# Editing a nanobody against a Microviridae nonstructural protein

The target, a nonstructural protein from unclassified Microviridae (possibly one domain of it): MIKNIYSVFDKRAQLFCAPFYSVNDQTALRDFTRAANDKDSDINRYSLDYSLYYIGSFDDESGHISTDVQRRHVADAFQLVAPPEVRENALSDDPPIQPRAFG

The starting nanobody: QVQLQESGGGLVQAGGSLRLSCAASGHIDDDYIFGWFRQAPGKEREFVGAILLLEDSPSYADSVKDRFTISRDNAKNTVYLEMNNLKPEDTAVYYCAARSIFNLTNDPAKWYQYWGQGTQVTVSS

This is the structural model for those sequences.
Amino acid sequence: MIKNIYSVFDKRAQLFCAPFYSVNDQTALRDFTRAANDKDSDINRYSLDYSLYYIGSFDDESGHISTDVQRRHVADAFQLVAPPEVRENALSDDPPIQPRAFG
Amino acid sequence: QVQLQESGGGLVQAGGSLRLSCAASGHIDDDYIFGWFRQAPGKEREFVGAILLLEDSPSYADSVKDRFTISRDNAKNTVYLEMNNLKPEDTAVYYCAARSIFNLTNDPAKWYQYWGQGTQVTVSS
């Protein structure tokens, strides 16, 4: 069986965290969303510093890790925290309350 | 593909309570985040609270923490904002918003994909 491998990259440490299996990007994203919204986690506290990556696959029959697929960015933690993080902070131009989009 | 409709707004005296409903039409599953926002005349829209449906995990702005509660009713695709101990400062149009966790964006203004029309809450002294 081929198992998909994901990891969370810590931008401050410049290191990937311990890898984990997930069925696909959507199930990995659900787990990452939970972590990003867990008030006790560093991923919530420092959401600008964490990103989810697909990093490969593992064949449990051969014991091989596939290198045929390039490492792929899936999501940044700040994209998943409610409310959206301070990247907009008081210094950004906030769009009007959709005045042009609503008429 | 999701449409949101707020209800339950109205006039209430200070210290009173009011419960807003956000009914979602279309298909909603646990992979959504719902948010409540409010906007008073002449002011910018501000975050009130949100709930991650995946965990039934609500979060709140500091100004309403301990007075407001967000919950959901899975059977009806409805999210509630229960407001207690209302103050004149809570007077605003209240908006419900929703977002799929799979719709990734870097633009905070577009973070929520779907918005309701708003419902007026007026708190008199």

The site is largely helical. One stretch of the target runs from Gln26 to Asn37, and another, around Gln79, leads into a loop at Ala82 and Pro83. The nanobody meets the first with all three of its binding loops (CDRs), and the second mainly with CDR3.

All structures and binding verdicts here are computed, and none has been checked by experiment. Each trial edits the nanobody and is compared with the running best. Residues are numbered sequentially along each chain, without an antibody numbering scheme.

## Trial 1: Leu104 to His, Thr105 to Arg, Pro108 to Tyr

Q: In CDR3, Leu104 rests against target Ala75 and Gln79, Thr105 grazes Gln79, and Pro108 has no regular partner. What are these edits likely to do to binding?

A: Likely diminish it greatly. The variant cannot be placed reliably on the target. Histidine may suit leucine's spot poorly, or losing proline may loosen the loop.

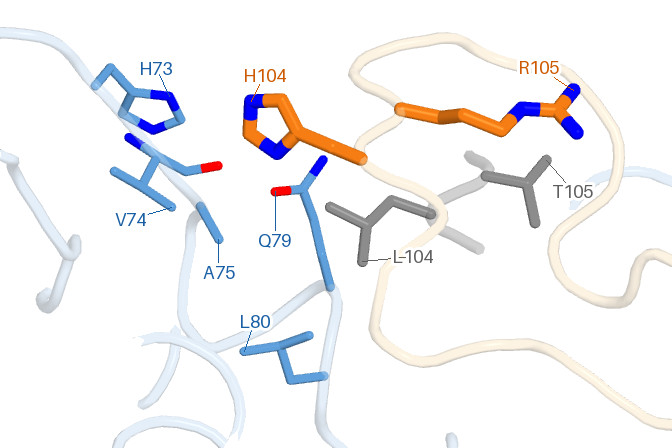
Leu104 to His and Thr105 to Arg near target Ala75 and Gln79, with old side chains gray, new ones orange and target residues blue. Only one of the repeated predictions is pictured each time, with dashes for its possible hydrogen bonds; the description keeps to bonds found in a majority of the models.

## Trial 2: Asp31 to Leu, Leu54 to Gly, Phe102 to Ala

Q: Asp31 (CDR1) forms a salt bridge with target Arg30, Leu54 (CDR2) leans on Arg30 and Arg34, and Phe102 (CDR3) covers Gln26 and Leu29. Keep or toss, binding-wise?

A: Toss; predicted binding worsens sharply, and no dependable complex emerges. Removing a charge pair and two hydrophobic side chains probably leaves too little holding this helix.

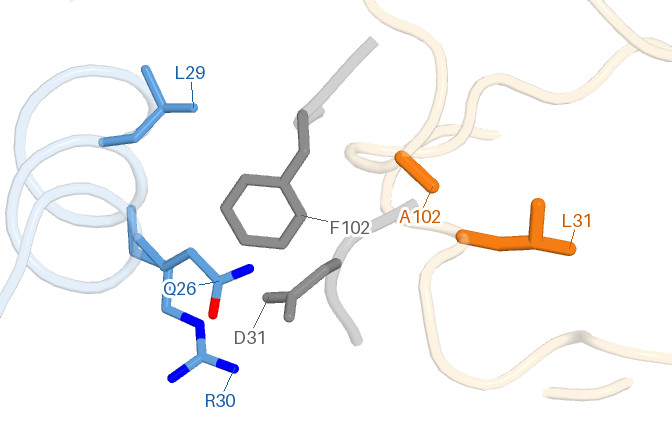
Phe102 to Ala and Asp31 to Leu, overlaid on the earlier pose beside target Gln26, Leu29 and Arg30.

## Trial 3: Leu54 to Tyr, Phe102 to His, Asn106 to Glu

Q: Leu54 touches target Arg30 and Arg34, Phe102 touches Gln26 and Leu29, and Asn106 in CDR3 hydrogen-bonds to Gln79. What's the binding verdict?

A: Unfavorable: much weaker predicted binding, with an uncertain placement. Histidine may be too polar a cover for target Leu29, though either other edit could be responsible.

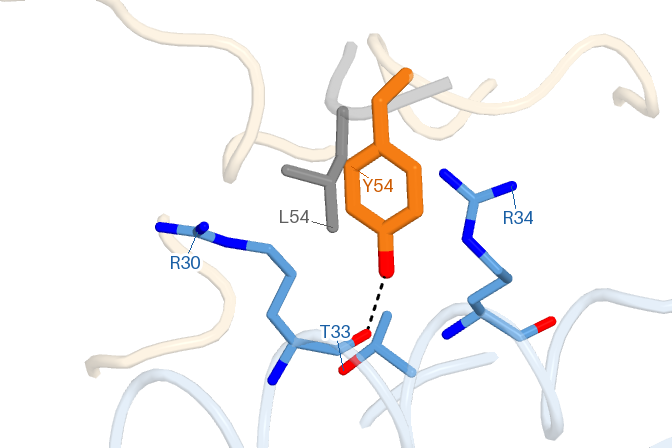
Leu54 to Tyr beside target Arg30, Thr33 and Arg34.

## Trial 4: Ser57 to Asn, Phe102 to Tyr, Asn106 to Tyr

Q: Ser57 in CDR2 makes no consistent contact, Phe102 lies against target Gln26 and Leu29, and Asn106 bonds to Gln79. Better binder, worse binder, or equivalent?

A: A better binder in the prediction, and the new running best. Asn57 hydrogen-bonds to the backbone of target Asn37. Tyr102 keeps the ring's contacts and adds a hydrogen bond to Arg30, while Tyr106 bonds to Asp76 and lies against Phe78 and Gln79. Any of these could help: tyrosine offers both a flat surface and a polar tip.

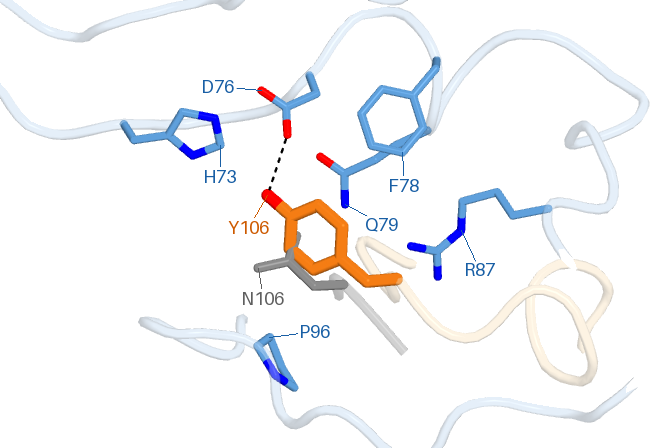
Asn106 to Tyr near target Asp76, Phe78 and Gln79.

## Trial 5: Asp31 to Trp, Tyr106 to Thr, Ala109 to Phe

Q: Asp31 pairs with target Arg30, Tyr106 engages Asp76, Phe78 and Gln79, and Ala109 in CDR3 has no lasting contact. Do these edits weaken binding?

A: Yes, they are predicted to. Trp31 spreads over target Arg30, Thr33 and Arg34, but neither Thr106 nor Phe109 finds a partner, and the nanobody's Glu55 loses its salt bridge to Arg34. The losses may outweigh the new packing.

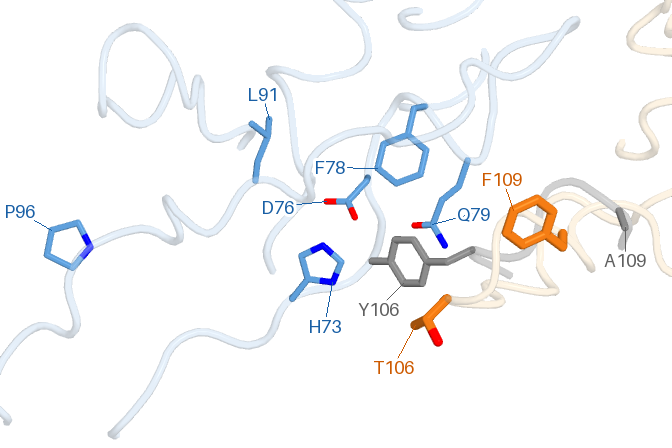
Tyr106 to Thr and Ala109 to Phe near target Asp76, Phe78 and Gln79.

## Trial 6: Glu55 to Asn, Pro58 to Thr, Tyr112 to Val

Q: In CDR2, Glu55 forms a salt bridge with target Arg34, and Pro58's backbone bonds to Lys39. Tyr112 in CDR3 skims Ala82 and Pro84. What's the likely effect on binding?

A: Likely an enhancement, and all three edits carry forward. Asn55 only brushes target Arg34, which the nanobody's Leu52 now contacts, while Thr58 and Val112 hold nothing consistently. These contacts don't explain the gain, but the salt bridge appears dispensable.

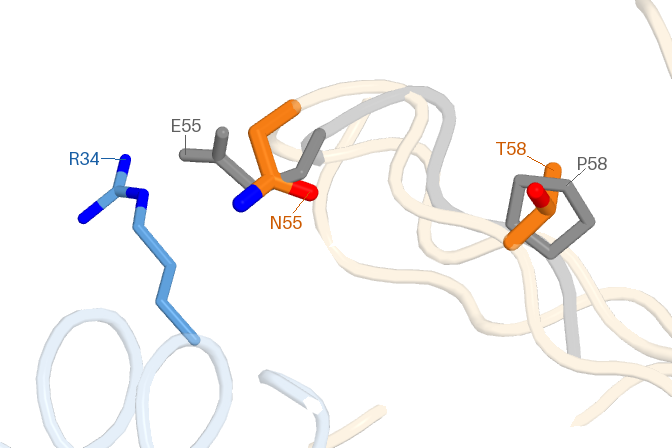
Glu55 to Asn and Pro58 to Thr, shown with target Arg34.

## Trial 7: Asp31 to Trp

Q: Asp31 still lies against target Arg30 and pairs with its charge. Keep or toss this single edit?

A: Keep; modelled binding improves. Trp31 covers target Arg30, Thr33 and Arg34. The nanobody's Ile33 and Phe37 gain contacts with target Leu80 and Pro83, although its Leu54 slips away from the arginines. Arginine's long stem and flat tip suit an aromatic ring, which seems worth more here than the salt bridge. Trial 5's setback therefore probably came from the accompanying edits or the different background.

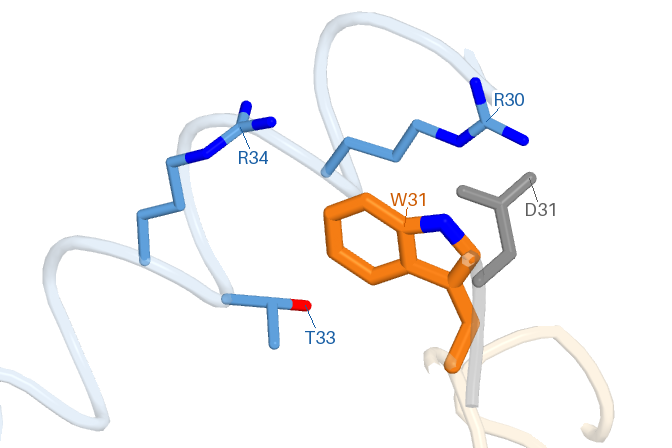
Asp31 to Trp beside target Arg30, Thr33 and Arg34.

## Trial 8: Leu52 to Ser, Thr58 to Ile, Ile101 to Pro

Q: Leu52 in CDR2 meets target Thr33 and Asn37, and Thr58's backbone now bonds to Lys39. Ile101 in CDR3 nestles among Leu29, Arg30, Thr33 and Leu80. How does the verdict fall?

A: Unfavorable: far weaker computed binding, without a trustworthy arrangement. Ile101 bridges both stretches of the site, so a short, backbone-constraining proline could be costly, as could shrinking Leu52.

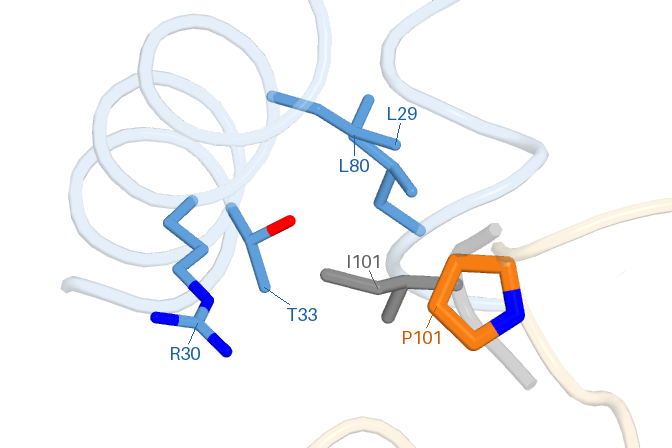
Ile101 to Pro, overlaid on the earlier pose among target Leu29, Arg30, Thr33 and Leu80.

## Trial 9: Trp31 to Asp, Tyr102 to Phe, Tyr106 to Ser

Q: Trp31 covers target Arg30, Thr33 and Arg34. Tyr102 touches Gln26 and Leu29 and bonds to Arg30, and Tyr106 now rests on His73. Is the result better, worse or equivalent?

A: A worse binder, as modelled. Asp31 regains the salt bridge to target Arg30, and Ser106 touches Phe78 and bonds to Gln79. However, tryptophan's broad coverage is gone, and Phe102 lacks the hydroxyl that reached Arg30. The decline fits trial 7, though all three edits may contribute.

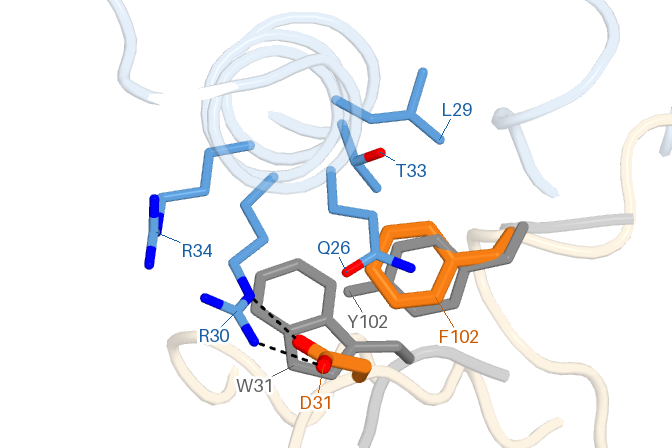
Tyr102 to Phe and Trp31 to Asp along target Gln26, Leu29, Arg30, Thr33 and Arg34.

## Trial 10: Tyr102 to Arg

Q: Tyr102 lays its ring against target Gln26 and Leu29 and hydrogen-bonds to Arg30. Does arginine here weaken binding?

A: Yes, drastically in the prediction, leaving no convincing complex. This edit alone is enough. It probably uncovers target Leu29 while putting a positive charge beside the positive Arg30.

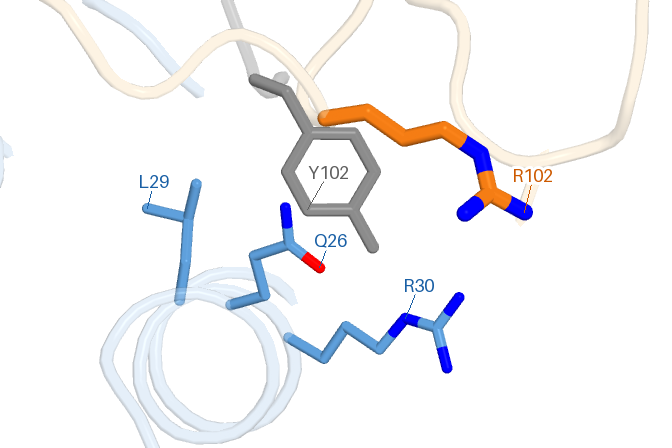
Tyr102 to Arg, overlaid on the earlier pose beside target Gln26, Leu29 and Arg30.

## Trial 11: Thr58 to Ile, Ile101 to Leu, Tyr102 to Arg

Q: Thr58's backbone bonds to target Lys39, Ile101 sits between Leu29, Arg30, Thr33 and Leu80, and Tyr102 meets Gln26, Leu29 and Arg30. What is this set likely to do?

A: Likely diminish binding severely; the placement is again unreliable. Arg102 does that by itself, so we learn little about the other edits except that they don't rescue it.

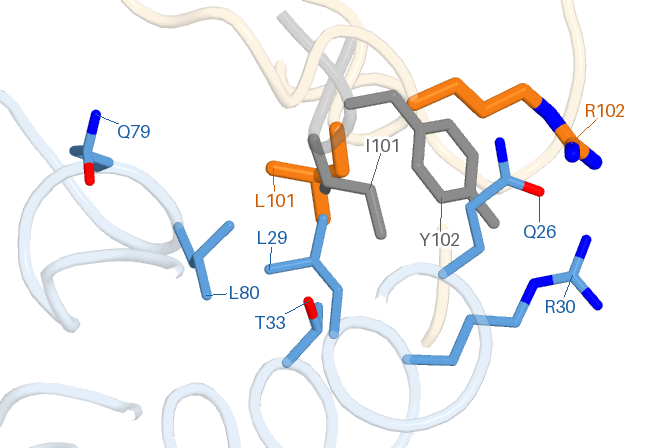
Ile101 to Leu and Tyr102 to Arg, overlaid on the earlier pose near target Leu29, Arg30 and Leu80.

## Trial 12: Leu54 to Ile, Arg99 to Lys, Leu104 to Glu

Q: Leu54 grazes target Arg34, Arg99 in CDR3 hydrogen-bonds to Gln79's backbone, and Leu104 now fits against Leu29, Val74 and Ala75. Do we keep these or toss them?

A: Toss; expected binding drops steeply, and the model finds no secure fit. Glutamate would bring charge into a hydrophobic patch, and lysine may not reproduce arginine's bonding geometry.

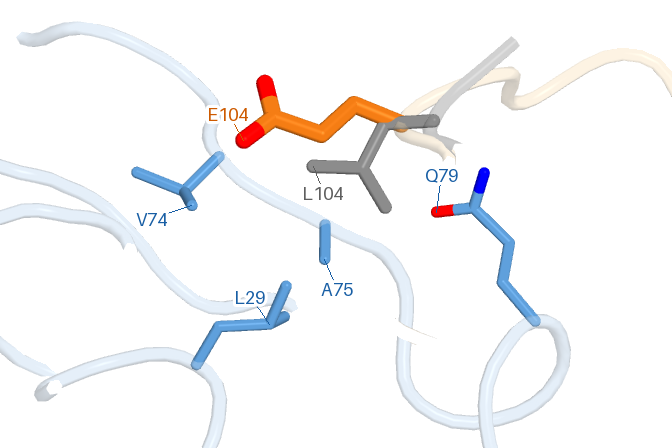
Leu104 to Glu, overlaid on the earlier pose near target Leu29, Val74 and Ala75.

## Trial 13: Asn103 to Tyr, Thr105 to Asn, Ala109 to Phe

Q: In CDR3, Asn103 and Ala109 have no regular partners, while Thr105's backbone bonds to target Gln79. What's the verdict on binding?

A: Favorable: stronger predicted binding, making this the running best. Tyr103 and Phe109 form no stable target contacts, and Asn105 just brushes Gln79. The contacts offer no explanation; an effect on loop shape is only a guess.

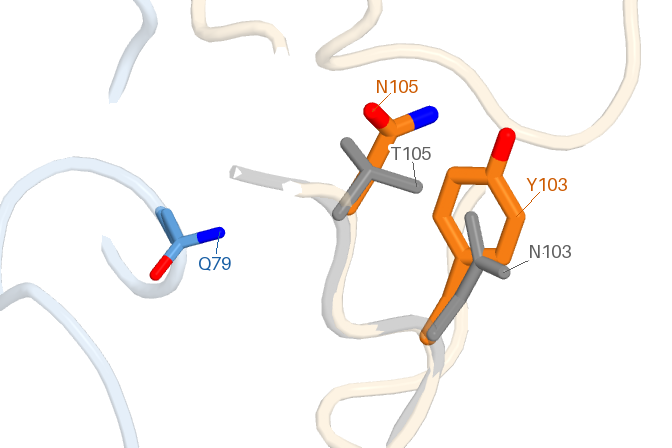
Thr105 to Asn and Asn103 to Tyr, shown with target Gln79.

## Trial 14: Ile33 to Gly, Asn55 to Gly, Pro108 to Met

Q: Ile33 in CDR1 touches target Leu80, Asn55 now bonds to Asn37's backbone, and Pro108 rests against Phe78. Better, worse or equivalent?

A: A far worse binder by prediction, with no well-defined position. Adding glycines and removing a proline could loosen all three loops while sacrificing contacts.

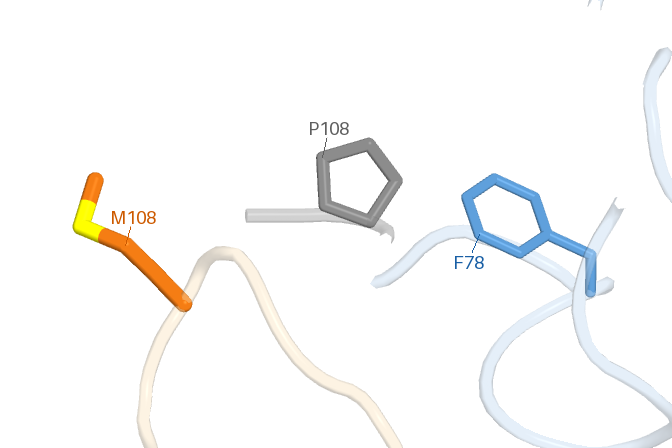
Pro108 to Met, overlaid on the earlier pose beside target Phe78.

## Trial 15: Asn55 to Asp, Ser59 to Ala, Arg99 to Asn

Q: Asn55 bonds to the backbone of target Asn37, Ser59 in CDR2 skims Val81 and Ala82, and Arg99 lies along Gln79, bonding to its backbone. Is binding weakened?

A: Yes, greatly, according to the model, which cannot seat the variant with confidence. Asn99 is probably too short to replace arginine, and Asp55 lacks asparagine's side-chain hydrogen-bond donor.

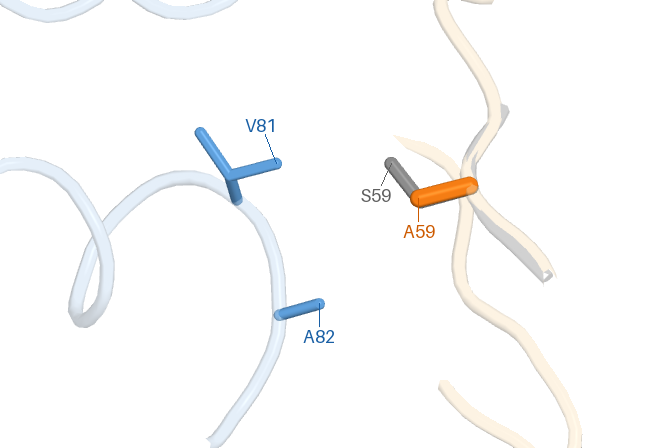
Ser59 to Ala, overlaid on the earlier pose near target Val81 and Ala82.

## Trial 16: Arg99 to Phe, Tyr102 to Phe, Asn105 to Thr

Q: Arg99 bonds to target Gln79's backbone, Tyr102 meets Gln26, Leu29 and Arg30, and Asn105 grazes Gln79. What's likely to happen to binding?

A: Likely a large loss, with no credible complex. Phe102 and Thr105 both appear in earlier designs that dock, so suspicion falls on Phe99, whose ring cannot supply arginine's hydrogen bond.

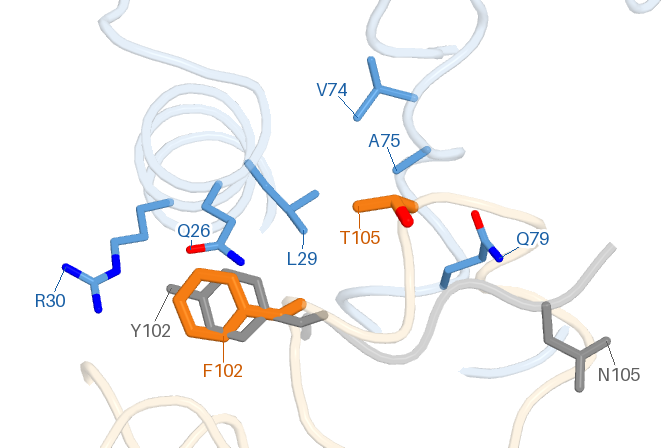
Tyr102 to Phe and Asn105 to Thr, overlaid on the earlier pose near target Leu29, Arg30 and Gln79.

## Trial 17: Ala50 to Val, Tyr102 to Trp, Leu104 to Arg

Q: Ala50 in CDR2 lightly touches target Val81. Tyr102 meets Gln26, Leu29 and Arg30, and Leu104 meets Leu29, Val74 and Ala75. Binding-wise, keep or toss?

A: Toss; predicted binding falls a long way, and the docking is doubtful. Arg104 would put charge against hydrophobic residues, while the bulkier Trp102 and Val50 may crowd the interface.

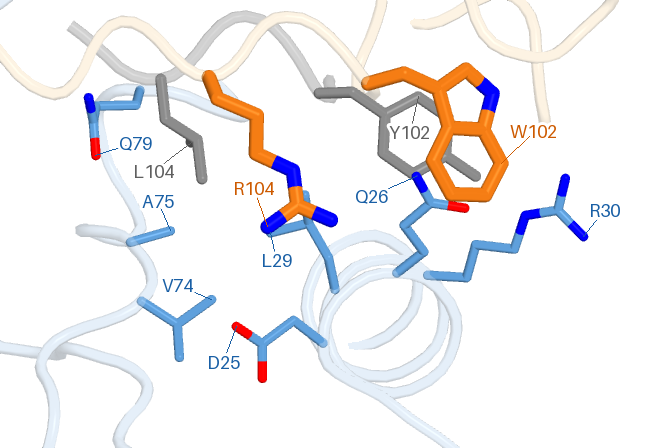
Leu104 to Arg and Tyr102 to Trp, overlaid on the earlier pose near target Gln26, Leu29, Val74 and Ala75.

## Trial 18: Trp31 to Gln, Ile33 to Met, Trp111 to Leu

Q: Trp31 covers target Arg30, Thr33 and Arg34, and Ile33 touches Leu80. Trp111 in CDR3 bonds to the backbone of Phe78 and Gln79 and lies against Gln79, Ala82 and Pro83. What's the binding verdict?

A: Unfavorable: much weaker expected binding, and no reliable placement. Losing both tryptophans plausibly strips broad contact from both stretches of the site, and leucine has no ring nitrogen to donate a hydrogen bond.

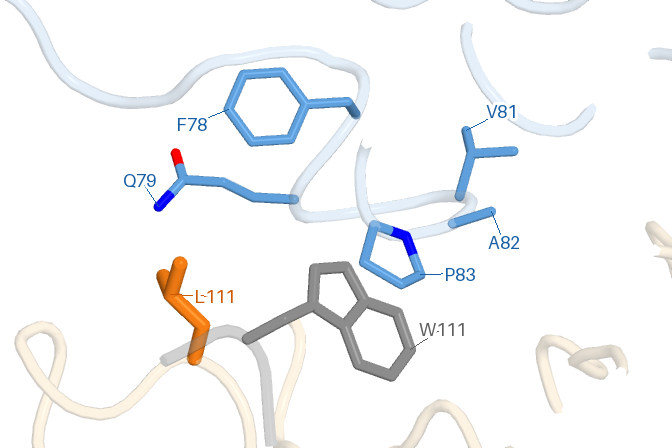
Trp111 to Leu, overlaid on the earlier pose near target Phe78, Gln79, Ala82 and Pro83.

## The final design

The overall best comes from trial 13 and carries the edits of trials 4, 6, 7 and 13. It is predicted to bind far better than the start, with a confidently modelled interface.

Its sequence: QVQLQESGGGLVQAGGSLRLSCAASGHIDDWYIFGWFRQAPGKEREFVGAILLLNDNTSYADSVKDRFTISRDNAKNTVYLEMNNLKPEDTAVYYCAARSIYYLNYDPFKWVQYWGQGTQVTVSS

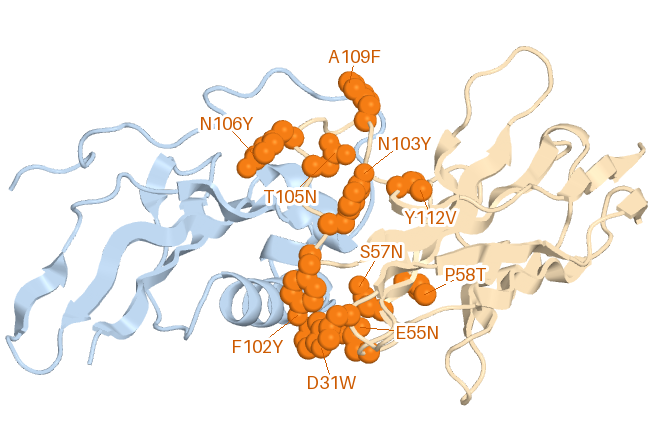
The whole final complex, with the target pale blue, the nanobody pale orange and side chains that differ from the start as orange spheres.

## What this target wants

The predictions favor aromatic cover for the target's arginine-bearing helix: Trp31 across Arg30, Thr33 and Arg34, and Tyr102 against Gln26 and Leu29, with a hydrogen bond to Arg30. Neither starting salt bridge is needed. Single edits give the firmest lessons: tryptophan beats aspartate at nanobody position 31, and arginine should be avoided at 102.

The rest is inferred from contacts and grouped edits. The predictions favor hydrophobic side chains at nanobody Ile33, Ile101 and Leu104, facing the target's Leu29, Val74, Ala75 and Leu80, with Leu52 against target Thr33 and Asn37. Framework Phe37 and Phe47 meet target Pro83. Hydrogen bonds come from Arg99 and Trp111 to the target backbone around Gln79, and from Asn55 and Asn57 to target Asn37.

Every variant that replaces Arg99 or puts a polar or charged residue at 104 fares far worse in the predictions, as do those that shrink the main hydrophobic contacts to glycine or alanine. Those are the changes to avoid.